The binder covers a surface of an ABM domain-containing protein from Leotiomycetes, where a helical stretch rich in aromatic side chains lies beside a loop and the strand that follows it.

Target: MSSEVHVVAIITPAPGKETRVRELLSGLADNVKKHETDVSKYQLFEQYDGQGGNVFVVEEIYKDKSTYDAHFKTEYFQKLGEIFPKEGVLAAPLDIKTIKPVGGFATR

Starting antibody Fv: VH: EVTLKESGPALVKPTQTLTLTCTFSGFSLSTKNVAVGWIRQPPGKALEWLANIDWNDRKYYNPSLKNRLTISKDTSKNQVVLTMTNMDPVDTATYYCARSQFNYFGVWGQGTMVTVSS VL: DIQMTQSPSSLSASVGDRVTITCLASEDIDYNLAWYQQKPGKAPKLLIYAHFFHQSGVPSRFSGSGSGTDYTLTISSLQPEDFATYYCQQSLRDPLTFGGGTKVEIK

Predicted complex (target, then binder):
């Protein structure tokens, strides 16, 4: 429990690339669900009220550091590292933050 | 196309104040999560980060040089200015400005060589 | 301050060689790492950010590996245009710090 890794990633699509980014991130989330059973949360959100464009957010919870590190070694994650620059789908570098719970609640 | 260009004196005497201007185009420093930073490189040596200024006008300085550095911006002119006081021959370097997002420097100016010599 | 130690400081290699460059951080930087290429008389060019992601236009022969404090840049098949100096940079915390550089030379 104390070894969990919580992550928030914010992904900014290039103008006109929102549908493609959604497709790629949905595929990633599906692969995580299928292949990474020690990841307890990998949920894709899409902003709907952006000023000048909407971003995507992924909320992630890994069992431990080893699970977190293993995620980045997966073939499907590494393939995105090639696809994103090749297709020019991002307007900004990925914003990835490791976070910890400091208050509130996750579920009732 | 995003570009940045450094301008300022090529030669400065010891104890003088260096003022460098970064003029950029193709982006706005009012855009969220955008910053402009200054990095220097003495001849044949490694890169050293000096300062950043971000879209919210927050200023970040290398602590080893904090008392000597001042960074400011004029968003309407697309300019960032670095001032470095009490120059010394060890400060001889190429000075670069670069656009930063999340502390990664994705686009750099060509650099300007500043020699500090009596 | 997070110290970045690069090794080797220089190496000689031939076109087609596999080249590896190591960057050690004085503390865990959690993939907050960038790699830059610099050719003589030119500004640095960002190759890889957040350890995994290529900047636009960067060839696939460049790749990052490692975790925690230990990071590696690999060039899978060295090309003539890859003879340059390479720098790592941690992006986790101010002051932003660079490695000492690795000069990759022909032969």
């Amino acid at each position: 429990m104390s070894s969990e890794v919580h992550v928030v990633a914010i992904i900014t699509p290039a103008p006109g690339k929102e549908t493609r980014v959604r497709e790629l991130l949905s595929g990633l989330a599906d692969n995580v669900k299928k292949h990474e059973t020690d990841v307890s949360k990998y949920q894709l959100f899409e902003q709907y009220d952006g000023q000048g464009g909407n971003v995507f957010v992924v909320e992630e919870i890994y069992k431990d550091k080893s699970t977190y590190d293993a995620h980045f070694k997966t073939e499907y994650f590494q393939k995105l590292g090639e696809i994103f620059p090749k297709e020019g789908v991002l307007a900004a570098p990925l914003d990835i933050k490791t976070i910890k719970p400091v208050g509130g609640f996750a579920t009732r | 196309e995003v570009t940045l260009k450094e301008s300022g004196p090529a030669l400065v005497k010891p104890t003088q104040t260096l003022t460098l201007t970064c003029t950029f185009s193709g982006f706005s420093l009012s855009t969220k999560n955008v910053a402009v930073g200054w990095i220097r490189q003495p001849p044949g040596k490694a890169l050293e980060w000096l300062a950043n200024i971000d879209w919210n006008d927050r200023k970040y300085y290398n602590p080893s040089l904090k008392n000597r550095l001042t960074i400011s911006k004029d968003t309407s002119k697309n300019q960032v200015v670095l001032t470095m006081t009490n120059m010394d021959p060890v400060d001889t370097a190429t000075y670069y400005c670069a656009r930063s997002q999340f502390n990664y420097f994705g686009v750099w100016g060509q650099g300007t060589m500043v020699t500090v010599s009596s | 301050d997070i110290q970045m130690t690069q090794s080797p400081s220089s190496l000689s290699a031939s076109v087609g060689d596999r080249v590896t460059i190591t960057c050690l951080a004085s503390e865990d930087i959690d993939y907050n790492l960038a790699w830059y290429q610099q050719k003589p008389g030119k500004a640095p060019k960002l190759l890889i950010y957040a350890h995994f992601f290529h900047q636009s236009g960067v060839p696939s022969r460049f790749s990052g590996s490692g975790s925690g404090t230990d990071y590696t840049l690999t060039i899978s098949s060295l090309q003539p245009e890859d003879f340059a100096t390479y720098y790592c940079q941690q992006s986790l915390r101010d002051p932003l710090t660079f490695g000492g550089g690795t000069k990759v030379e022909i032969k």

All structures and outcomes here are computed predictions, and real binding may differ. Numbering runs sequentially along each chain. Initially, VL covers the target's helical residues from Y68 to P85, while VH meets target P93 and D95. This design is the first baseline.

## Variant 1: VL 52

F to G at VL position 52 is predicted to be damaging. The phenylalanine rests against target F72 and F77; with glycine, the complex cannot be modelled reliably. Losing that nonpolar cover is the likely cost, though added flexibility may contribute.

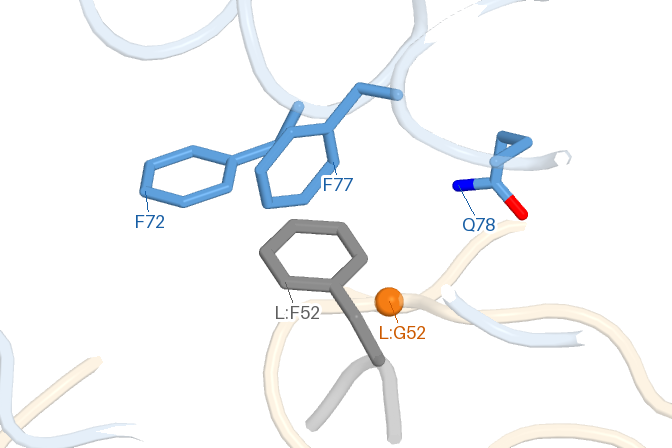
F to G at VL 52 beside target F72, F77 and Q78, with the old side chain gray, the new residue orange and the target blue. Only one of the repeated predictions is pictured each time, with dashes for its possible hydrogen bonds; the text goes by what most predictions agree on, which may be fewer bonds.

## Variant 2: VL 30, 52 and 56

In VL, D to G at position 30, F to S at 52 and S to D at 56 are predicted to be severely damaging. No dependable pose emerges. The substitutions remove D30's hydrogen bonds to target Y68 and T98 along with the F52 ring, while S56 only grazed target P85. Their effects cannot be separated.

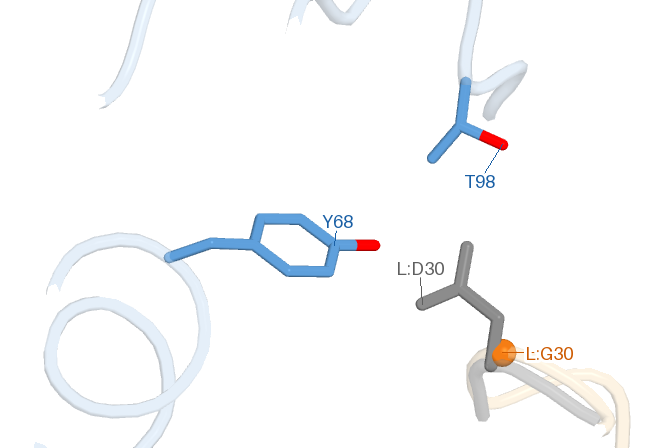
D to G at VL 30, overlaid on the baseline pose, with target Y68 and T98.

## Variant 3: VL 31 and 53

Pairing Y to F at VL position 31 with F to Y at VL 53 is predicted to be very damaging, and the binder's placement becomes uncertain. The first removes the hydroxyl that bonds to target D69. The second adds one where the ring meets target F77, G81 and L94, possibly burying an unpaired polar group.

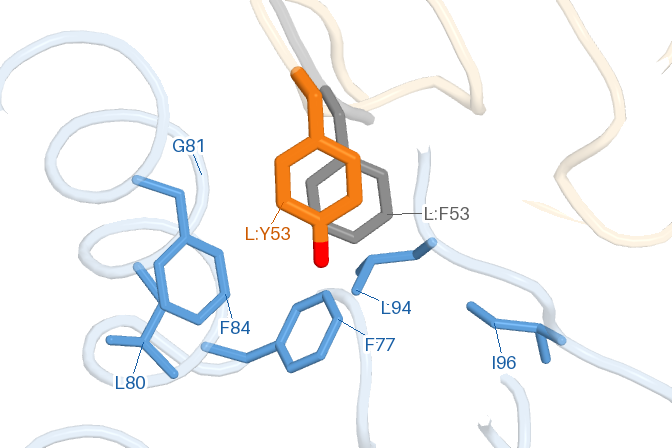
F to Y at VL 53 among target F77, G81, F84 and L94.

## Variant 4: VL 30 and 53

For D to P at VL position 30 with F to R at VL 53, the prediction is heavy damage, without a trustworthy pose. Proline cannot replace aspartate's hydrogen bonds, and arginine brings charge toward target F77 and L94. Either could be responsible.

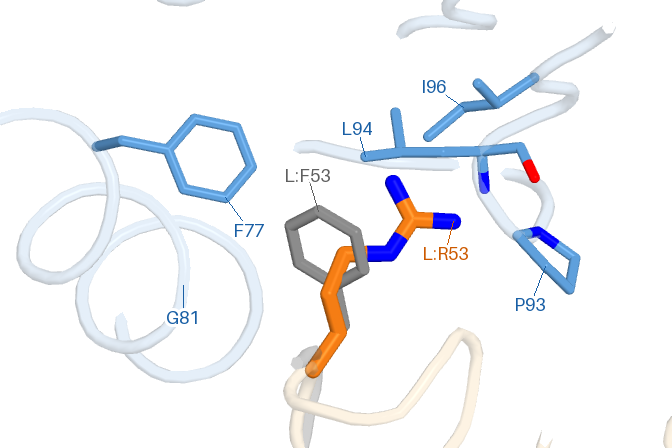
F to R at VL 53, overlaid on the baseline pose, with target F77, G81 and L94.

## Variant 5: VL 52

F to L at VL position 52 is predicted to be tolerated, with no clear gain, so the baseline stays. Leucine still lies against target F72 and F77, suggesting that nonpolar bulk suffices without a ring. Among the shifts elsewhere, VL H51 now reaches target F72.

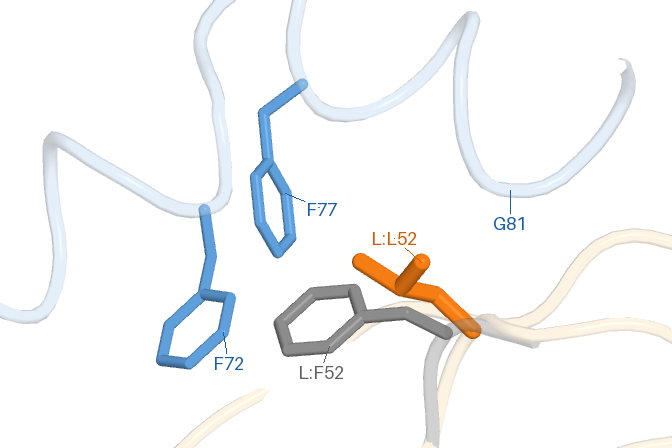
F to L at VL 52 beside target F72, F77 and G81.

## Variant 6: VH 102, VL 52 and 53

Together, F to L at VH position 102, F to G at VL 52 and F to Q at VL 53 are predicted to be severely damaging. Rings facing target P93, F72 and F77 disappear, and the pose is unresolved. The glycine is already harmful alone; polar glutamine may compound it.

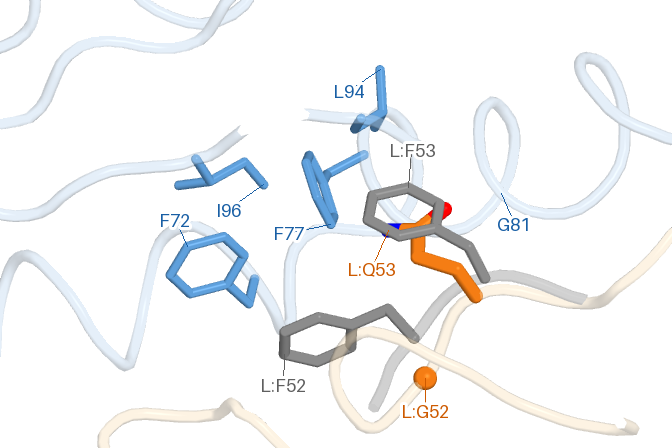
F to Q at VL 53 and F to G at VL 52, overlaid on the baseline pose, with target F72, F77 and L94.

## Variant 7: VL 49, 52 and 55

In VL, Y to F at position 49, F to L at 52 and Q to Y at 55 are predicted to be highly damaging, leaving no reliable complex. In the baseline, Y49 sits on target P93 and Q55 brushes target P85. Since the leucine is tolerated alone, suspicion falls on the other substitutions or the combination.

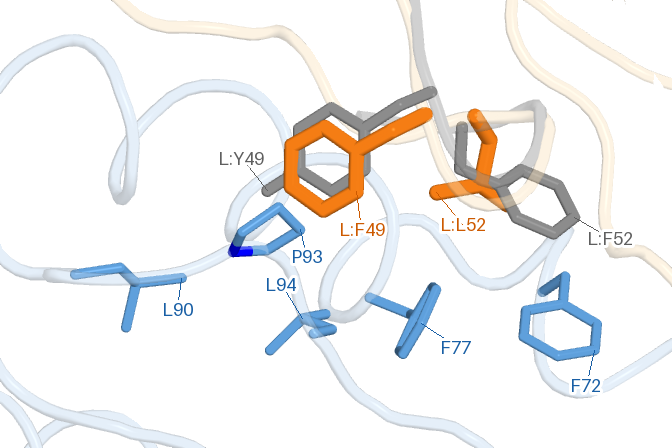
Y to F at VL 49 and F to L at VL 52, with target F72, F77 and P93.

## Variant 8: VL 31, 52 and 53

Combining Y to K at VL position 31, F to Q at VL 52 and F to W at VL 53 is predicted to be very damaging. The original rings cover target Y68, F72 and F77. Greater polarity and bulk may spoil that fit, but the new pose is too uncertain to tell.

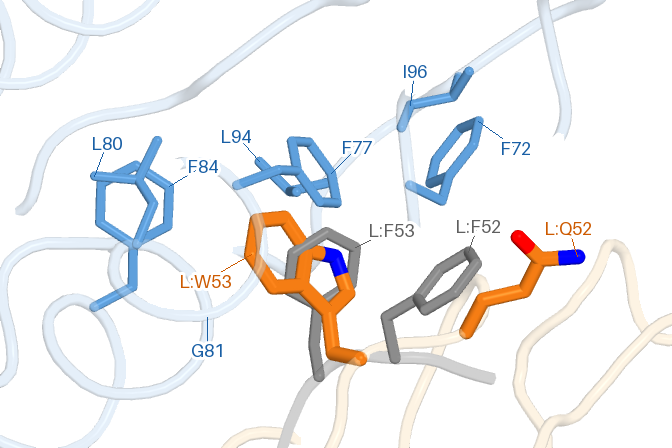
F to W at VL 53 and F to Q at VL 52, with target F72, F77, F84 and L94.

## Variant 9: VH 102

F to P at VH position 102 is predicted to be severely damaging. Phenylalanine leans on target P93 and D95, whereas proline yields no convincing complex, perhaps because it distorts the CDR-H3 backbone. The starting design remains the baseline.

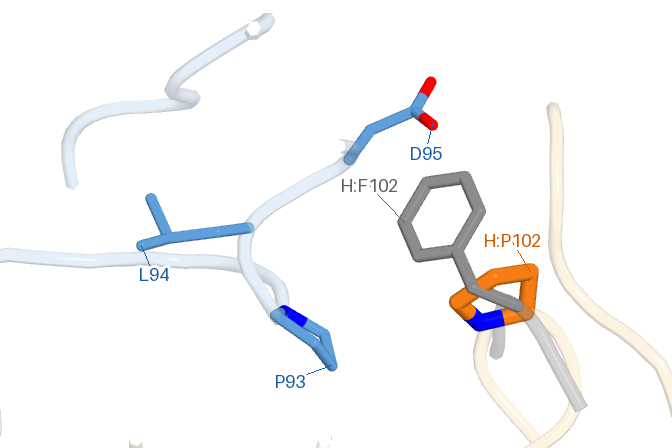
F to P at VH 102, overlaid on the baseline pose, with target P93, L94 and D95.

## Variant 10: VL 32 and 54

N to K at VL position 32 with H to L at VL 54 is predicted to be advantageous, and both carry forward. Lysine just reaches target I96, where asparagine had no stable contact, and leucine takes over histidine's place on target P85. VL F52 shifts from target F72 toward Q78 and G81, while VL H51 picks up F72. Neither substitution can be credited alone.

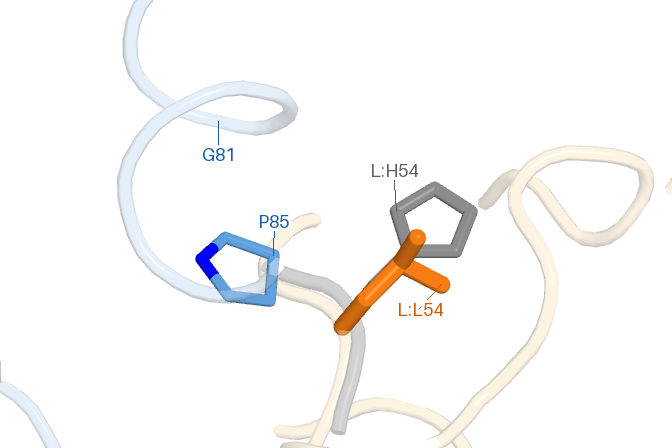
H to L at VL 54 beside target G81 and P85.

## Variant 11: VH 102

F to K at VH position 102 is predicted to be damaging and is not kept. Lysine forms a salt bridge with target D95, but gives up target P93 and approaches the like charge of target K97. Those costs apparently outweigh the ion pair.

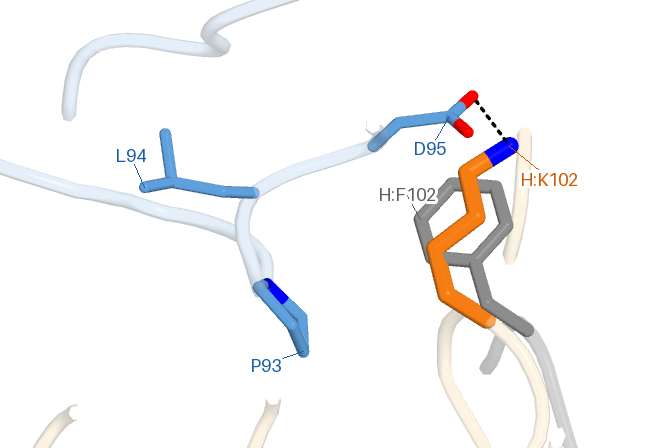
F to K at VH 102 beside target P93, L94 and D95.

## Variant 12: VL 52

On the current baseline, F to L at VL position 52 is predicted to be strongly advantageous and is retained. Leucine keeps target F77 and Q78 while releasing G81. VL D30 gains a hydrogen bond to target Y68, and VL K32 gains one to the backbone of target I96. The same substitution was neutral in variant 5, so the smaller side chain may improve seating only after the changes at VL 32 and 54.

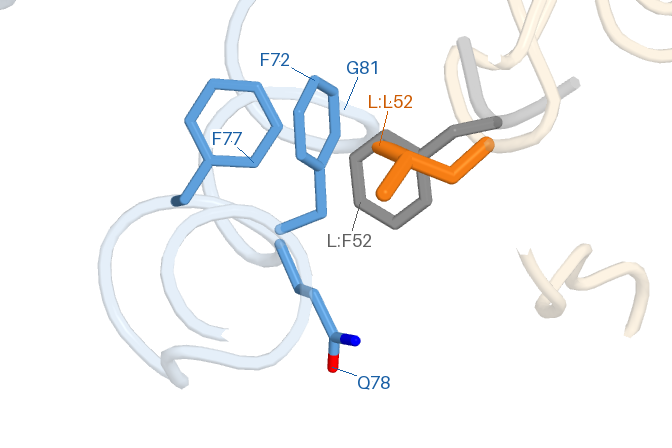
F to L at VL 52 with target F72, F77, Q78 and G81.

## Variant 13: VL 54

L to F at VL position 54 is predicted to be tolerated, leaving the baseline unchanged. In this setting, either residue touches target E82 and makes a backbone-to-backbone hydrogen bond with target G81. That bond needs no particular side chain, which may explain the indifference.

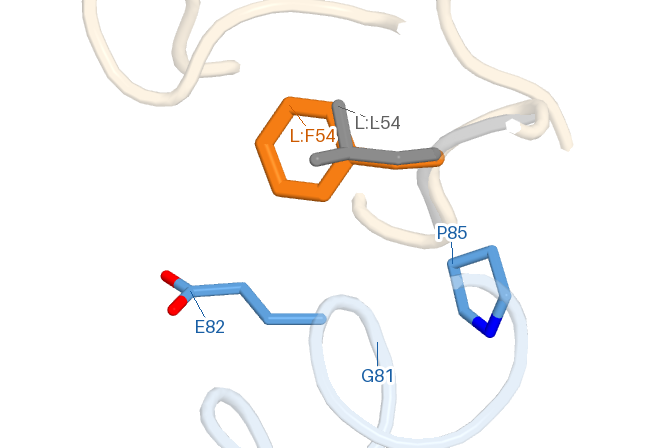
L to F at VL 54 beside target G81, E82 and P85.

## Variant 14: VH 102, VL 51 and 94

F to L at VH position 102, H to F at VL 51 and D to Y at VL 94 are jointly predicted to be advantageous, and all enter the baseline. Leucine preserves the contacts with target P93 and D95, and VH Y104 joins it on P93. Phenylalanine may suit target F72 better than the more polar histidine, while VL 94 has no lasting contact before or after. The source of the gain is unresolved.

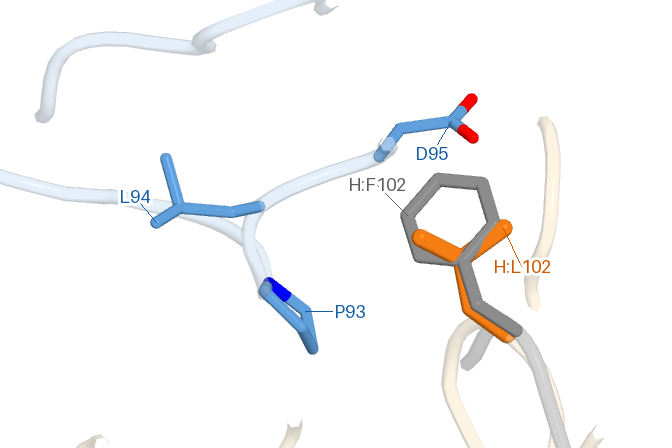
F to L at VH 102 beside target P93, L94 and D95.

## Variant 15: VL 31 and 53

Y to F at VL position 31 with F to W at VL 53 is predicted to be severely damaging and is dropped. Both rings keep their neighbours, but the hydrogen bond to target D69 disappears, as do those from VL D30 to target T98 and VL L54 to target G81. The missing hydroxyl, displacement by the larger indole, or both could be responsible.

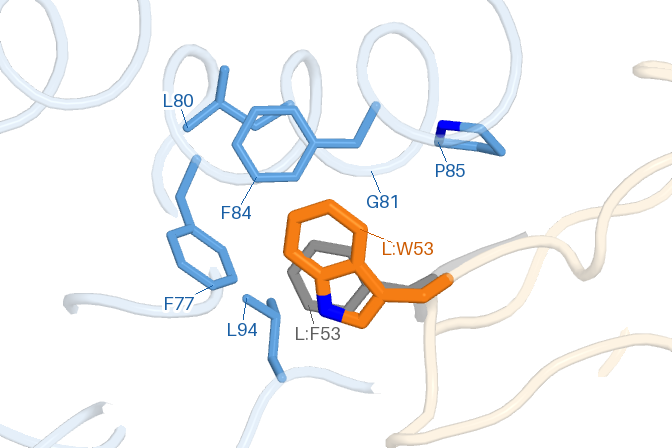
F to W at VL 53 among target F77, L80, G81, F84 and L94.

## Variant 16: VL 30, 31 and 49

In VL, D to G at position 30, Y to R at 31 and Y to N at 49 are predicted to be highly damaging. Glycine loses the hydrogen bonds to target Y68 and T98. Arginine forms a salt bridge with target D69 but leaves Y68, while asparagine still touches target P93. The new ion pair seems unable to offset the losses.

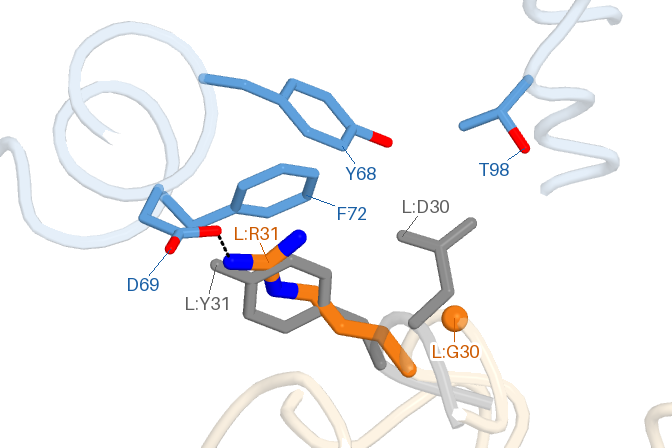
Y to R at VL 31 and D to G at VL 30, with target Y68, D69, F72 and T98.

## What the predictions favor

Variant 14 is the best design overall, predicted to be far better than the start. It carries L102 in VH and K32, F51, L52, L54 and Y94 in VL.

Final Fv: VH: EVTLKESGPALVKPTQTLTLTCTFSGFSLSTKNVAVGWIRQPPGKALEWLANIDWNDRKYYNPSLKNRLTISKDTSKNQVVLTMTNMDPVDTATYYCARSQLNYFGVWGQGTMVTVSS VL: DIQMTQSPSSLSASVGDRVTITCLASEDIDYKLAWYQQKPGKAPKLLIYAFLFLQSGVPSRFSGSGSGTDYTLTISSLQPEDFATYYCQQSLRYPLTFGGGTKVEIK

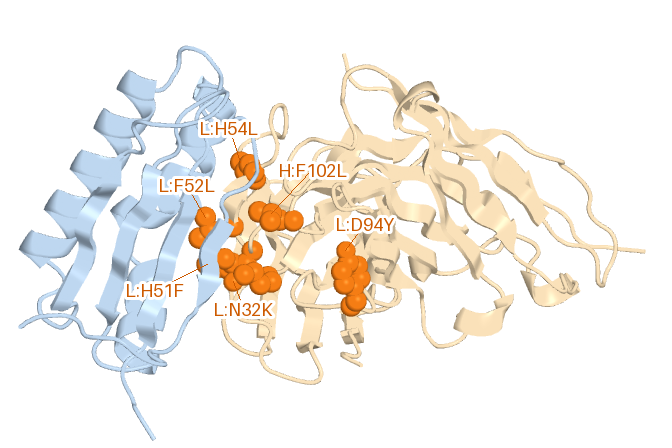
The final complex, with the target pale blue, the binder pale orange and side chains that differ from the start as orange spheres.

The predictions favor a nonpolar CDR-L2 against the helical surface. VL F53 sits among target F77, L80, G81, F84 and L94, with VL F51 on target F72 and VL L52 on target F77 and Q78. Leucine at VL 52 matches or beats phenylalanine, depending on context, and VL 54 accepts either. Over target P93, the favored designs keep VL Y49 and have leucine or phenylalanine at VH 102.

CDR-L1 supplies the modelled polar contacts: VL D28 pairs with target K65, VL D30 bonds to target Y68 and T98, VL Y31 to target D69, and VL K32 to the backbone of target I96.

The predictions argue against glycine at VL 52 and proline or lysine at VH 102. Every variant replacing VL D30, Y31 or F53 also fares much worse, so these are best preserved, although none is tested alone. Neither variant that trades an aromatic contact for a salt bridge is favored.